Researcher: The target is a YjbQ family protein from Clostridiaceae: MKVFKKQIPVKTKNRQQFYEITDEVRKAAEESGIKEGILTVFSPHTTAGLCINENADKDVLTDLIYGLDKAFPDDAKFKHMEGNSHAHLKSINLGSSLSLIVSDGIIEMGIWQGIFFCEFDGPRDRTVKVHIMGE

The starting nanobody, numbered sequentially along its chain, is: QVQLQESGGGSVQAGGSLRLSCVASGSSISDYAMDWYRQAPGKQRELVAGISTDGRTTYGDFVKGRFTISRDNAKNTVYLQMDSLKPEDTAVYYCAADPLVSRGLGPDYWGHGTQVTVSS

Modeller: The structures are computed rather than measured, so every effect on binding is a prediction.

Researcher: What do P99I and L105G do together in CDR3?

Modeller: Predicted binding is weaker. In the parent, P99 makes a backbone hydrogen bond to target Q17, and L105 rests against target V10 and E24. The mutant has no reliable pose. Losing proline's rigidity or leucine's bulk could be responsible.

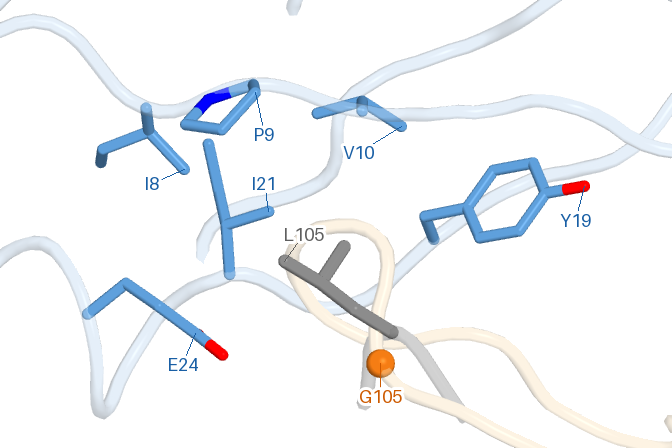
L105G overlaid on the parent's pose near target V10 and E24, with the old side chain gray, the new orange and target residues blue. Here and below, any dashes link polar atoms that lie close in one sampled model; only those that persist from model to model count as bonds in the text.

Researcher: What about S102I in the same loop?

Modeller: It is predicted to weaken binding. S102 hydrogen-bonds to target Q17, lies against target Y19 and pairs its backbone with target F18 and E20. Isoleucine removes the hydroxyl, which may matter, but the mutant cannot be placed with confidence.

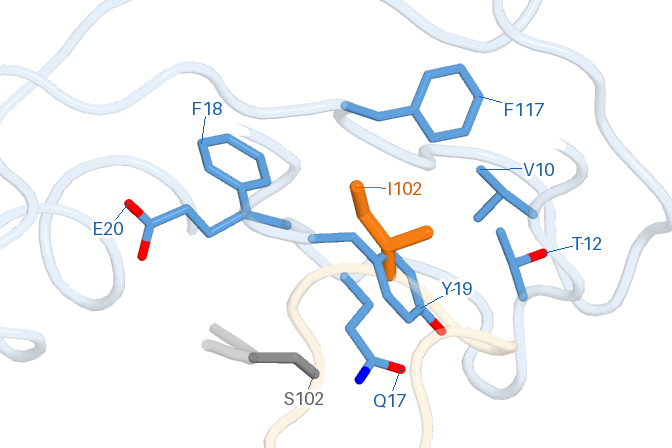
S102I overlaid on the parent's pose beside target Q17, F18, Y19 and E20.

Researcher: And R56T in CDR2 with P107N in CDR3?

Modeller: Predicted affinity is lower. R56 hydrogen-bonds to the backbone of target G122, while P107 only grazes target K13. Threonine may be too short for that bond, though the mutant's pose is uncertain and either change could contribute.

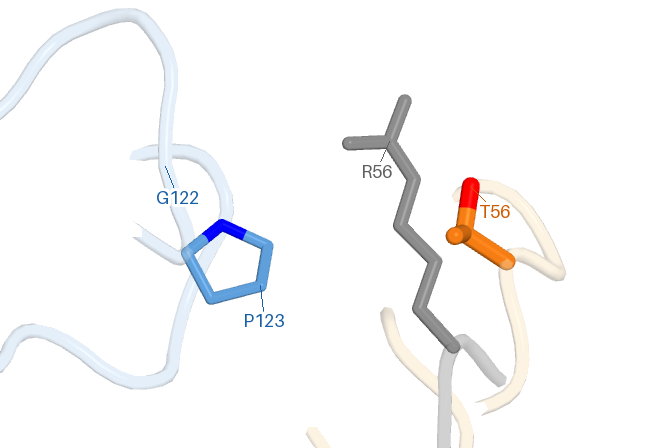
R56T beside target G122 and P123.

Researcher: How does D54N in CDR2 fare with L100F and L105F in CDR3?

Modeller: The combination is predicted to diminish binding. D54 brushes target R15, L100 touches target N14 and pairs backbones with target F18, and L105 meets target V10 and E24. The rings may fit poorly where the leucines sit, but no dependable pose shows this.

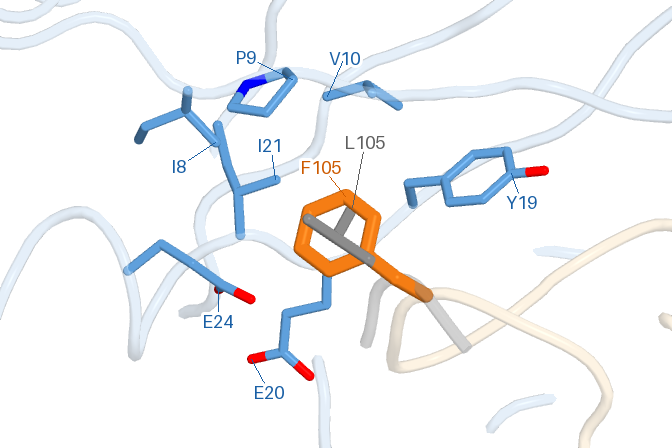
L105F near target V10, Y19, I21 and E24.

Researcher: What happens with T53Q in CDR2?

Modeller: Predicted binding is about the same, so the parent stays. Glutamine keeps the backbone hydrogen bond to target N14 and adds packing there. Binder Y37 gains a hydrogen bond to target K13, while binder D98 loses its packing against K13 and its bond to target Q17. These shifts may cancel.

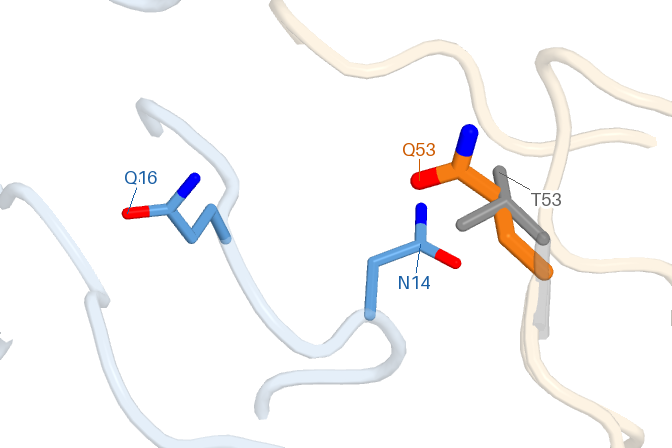
T53Q beside target N14 and Q16.

Researcher: And D98E in CDR3?

Modeller: Predicted binding is stronger, and this mutant becomes the parent. Like aspartate, glutamate lies against target K13, forms a salt bridge with it and hydrogen-bonds to target Q17. Binder Y37 gains a bond to K13 and binder L47 meets target K11, although binder A33 leaves K13. The longer acid may hold the same partners with better geometry.

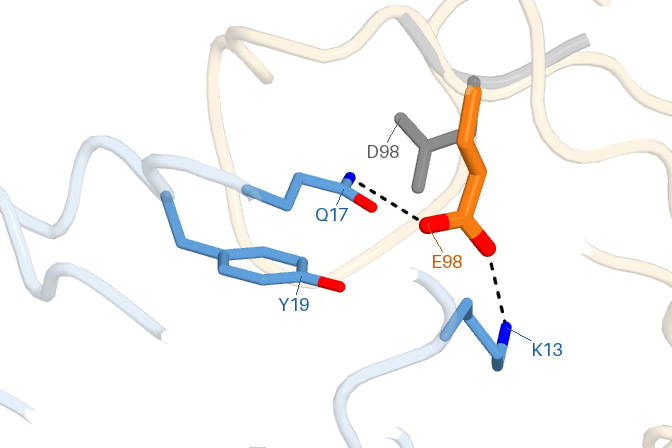
D98E with target K13, Q17 and Y19.

Researcher: What about D35N in CDR1 with G104Y in CDR3?

Modeller: Together they are predicted to weaken binding. D35 forms a salt bridge with target K13, which neutral asparagine cannot do. G104 lightly touches target Y19 and E20, where tyrosine may lack room. With no trustworthy pose, both explanations remain open.

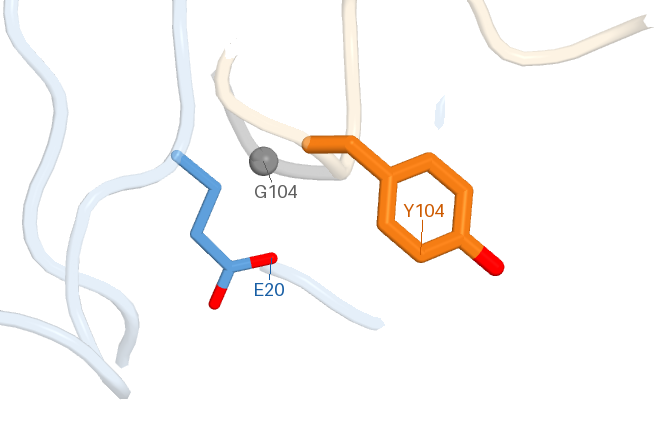
G104Y beside target E20.

Researcher: What does V101W do in CDR3?

Modeller: Predicted affinity is far lower. Valine nestles against target F18 and L61, a hydrophobic patch. The mutant has no convincing pose, and a likely inference is that tryptophan is too large here.

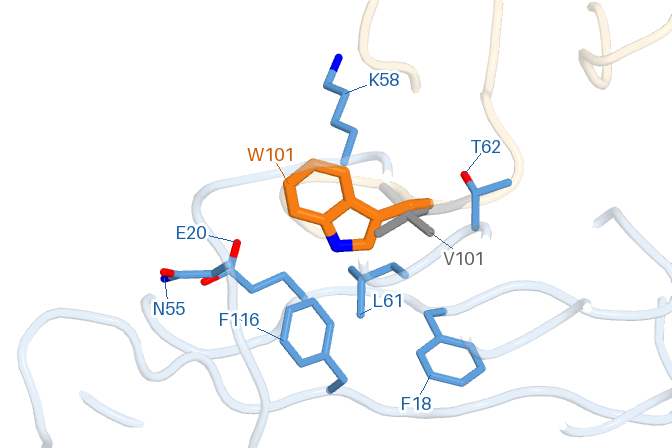
V101W among target F18, K58, L61 and F116.

Researcher: How about T53S in CDR2?

Modeller: It is predicted to boost binding and is carried forward. Serine keeps the backbone hydrogen bond to target N14 and adds a side-chain bond. Binder D31 and A33 also gain contact with N14, while binder L100 loses it, and A33 returns to target K13. Since glutamine makes little difference, a small hydroxyl-bearing side chain without threonine's methyl may let the loops settle closer.

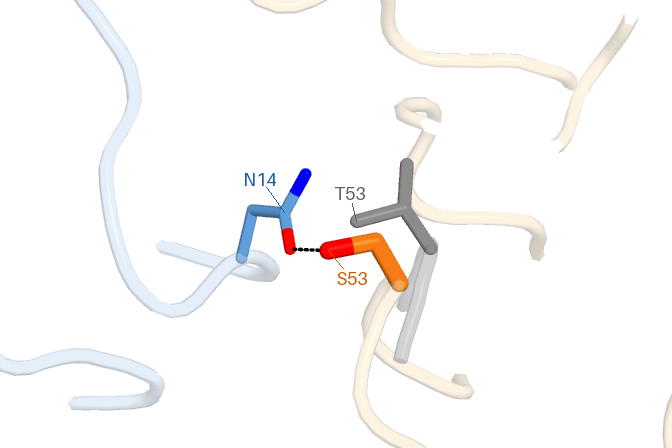
T53S beside target N14.

Researcher: What does S102I do on this parent?

Modeller: Predicted binding is again weaker. Isoleucine preserves the backbone pairing with target F18 and E20 and the contact with target Y19, but loses serine's hydrogen bond to target Q17. Binder E98 loses its Q17 bond too, and binder L47 leaves target K13. The hydroxyl seems to support a polar network in this pose.

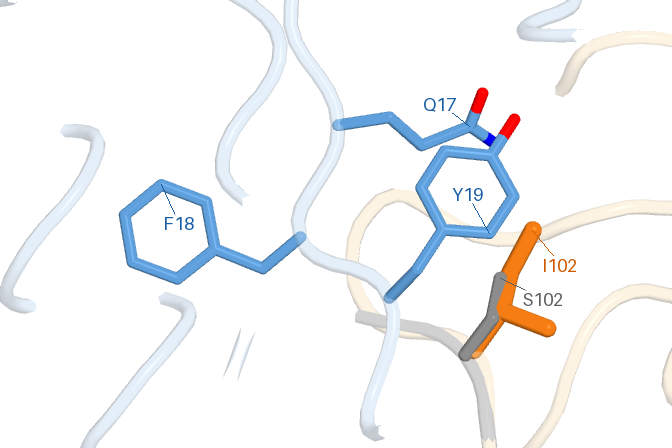
S102I with target Q17, F18 and Y19.

Researcher: And R56Q in CDR2 with R103S and L105F in CDR3?

Modeller: Predicted affinity is lower. Q56 still touches target P123 and removes a like charge near target R15. S103 likewise removes one near target K58, but gives up arginine's packing there and its bond to the backbone of target N55. F105 keeps target E24 but loses leucine's contacts with target V10 and I21. Lost packing may outweigh the reduced repulsion.

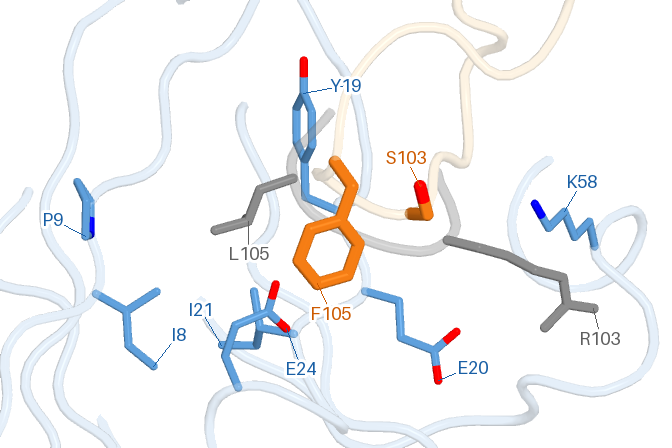
L105F and R103S near target E20, I21, E24 and K58.

Researcher: What comes of P99Y in CDR3?

Modeller: It is predicted to diminish binding greatly. Tyrosine reaches target K58 and hydrogen-bonds to target T62, but proline's backbone bond to target Q17 disappears. Binder D31 and A33 also lose target N14, and binder L47 loses target K13. Proline probably holds a loop shape worth more than the new contacts.

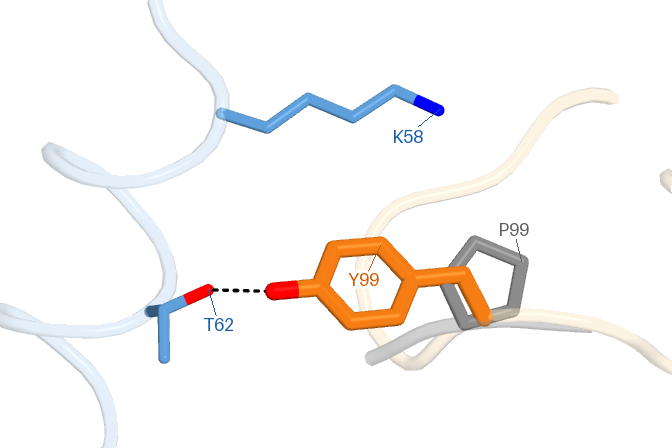
P99Y beside target K58 and T62.

Researcher: How do S102I and R103M fare together in CDR3?

Modeller: Predicted binding is much weaker. The changes remove the side chains that hydrogen-bond to target Q17 and the backbone of target N55. No reliable pose emerges to show whether anything replaces those bonds.

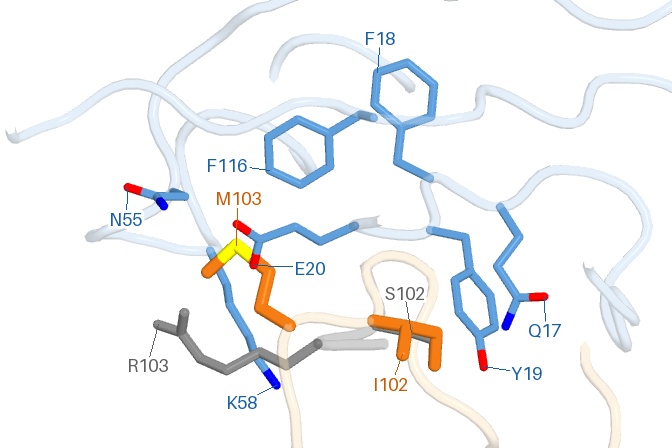
R103M and S102I near target Q17, Y19, N55, K58 and F116.

Researcher: What about A33G, D54Q and G104F, one in each CDR?

Modeller: This mutant's predicted affinity is far lower, and its placement is uncertain. In the parent, A33 sits against target K13 and N14, D54 against target R15, and G104 pairs backbones with target E20. A ring at 104 may disrupt that pairing, but neither G104F nor G104Y appears alone.

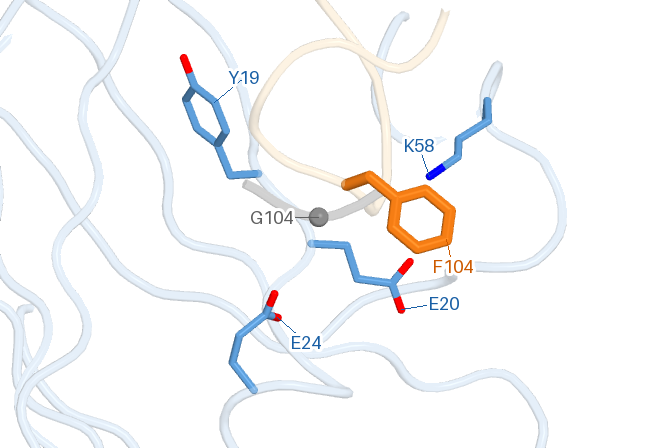
G104F overlaid on the parent's pose near target Y19, E20, E24 and K58.

Researcher: And S102I and R103M with G106T, all in CDR3?

Modeller: They are predicted to strengthen binding, and all three enter the parent. The pose shifts. I102 keeps its backbone pairing and now packs against target Q17 as well as Y19. M103 trades arginine's hydrogen bond and charge repulsion for packing with target N55, A56, K58 and F116. T106 hydrogen-bonds to K58, where glycine has no steady contact, and binder D31 moves from target N14 to target R15 and Q16.

Only G106T separates this from the S102I and R103M mutant, so it makes the difference in this setting, perhaps by favoring a pose that suits both hydrophobic side chains.

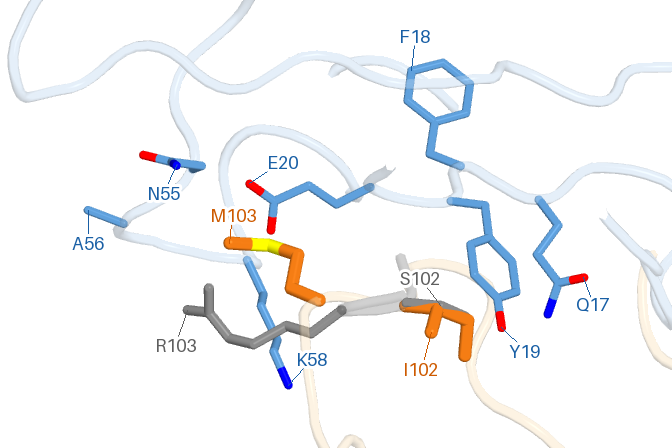
S102I and R103M with target Q17, Y19, N55, A56 and K58.

Researcher: What does E98Q do in CDR3?

Modeller: It is predicted to weaken binding sharply. E98 forms a salt bridge with target K13 and hydrogen-bonds to target Q17 and, through its backbone, target N14. Glutamine is similar in size but neutral, and the mutant has no dependable pose. With aspartate also workable earlier, the negative charge appears important.

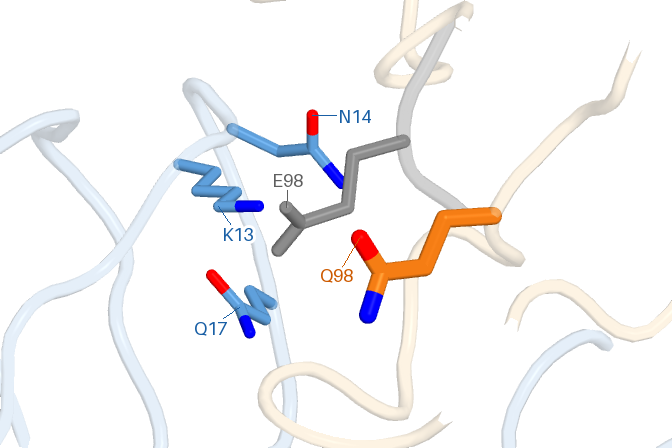
E98Q with target K13, N14 and Q17.

Researcher: How about S30W in CDR1 with T57P in CDR2?

Modeller: Predicted affinity is higher, and both changes are kept. Serine only skims target R15, whereas W30 lies against it and makes a backbone hydrogen bond to it. Binder S53 gains a backbone bond there too. An aromatic ring suits arginine's flat, charged end. Position 57 has no steady target contact before or after, but proline might stiffen CDR2, so the credit cannot be divided.

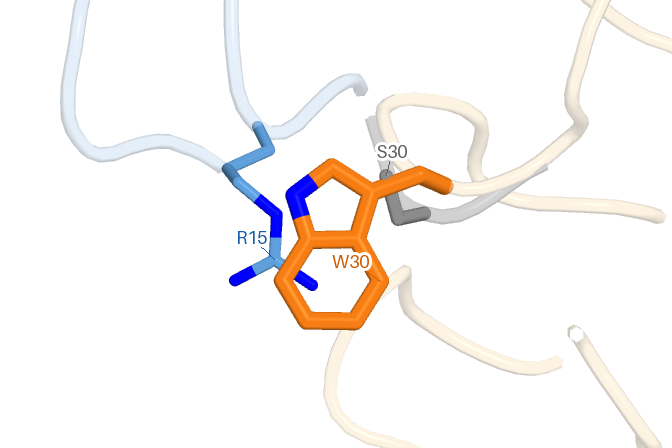
S30W beside target R15.

Researcher: Which design is best overall?

Modeller: The one carrying S30W, T53S, T57P, D98E, S102I, R103M and G106T, whose predicted binding is far stronger than the starting design's. Its sequence is: QVQLQESGGGSVQAGGSLRLSCVASGSSIWDYAMDWYRQAPGKQRELVAGISSDGRPTYGDFVKGRFTISRDNAKNTVYLQMDSLKPEDTAVYYCAAEPLVIMGLTPDYWGHGTQVTVSS

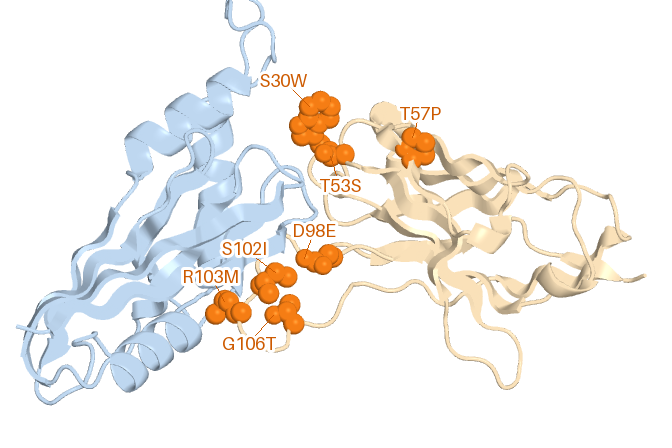
The whole final complex, with the target pale blue, the binder pale orange and side chains that differ from the start as orange spheres.

Researcher: What does this target want from a binder?

Modeller: The predictions favor a CDR3 that pairs its backbone, at binder positions 100 and 102, with the target strand at F18 and E20. They favor proline at 99, compact valine at 101 against target L61, and acids at 35 and 98 near target K13, with glutamate preferred at 98. Around target R15, the favored arrangement combines binder W30, the acids D31 and D54, and small S53.

Hydrophobic I102 against target Y19 and M103 against target K58 and F116 are favored only alongside binder T106, although its bond to K58 is not evident in the final model. The predictions argue against neutralizing binder position 98 or putting large rings at 99 or 101. Rings at 100, 104 and 105 also look unfavorable, though that evidence comes only from combined changes.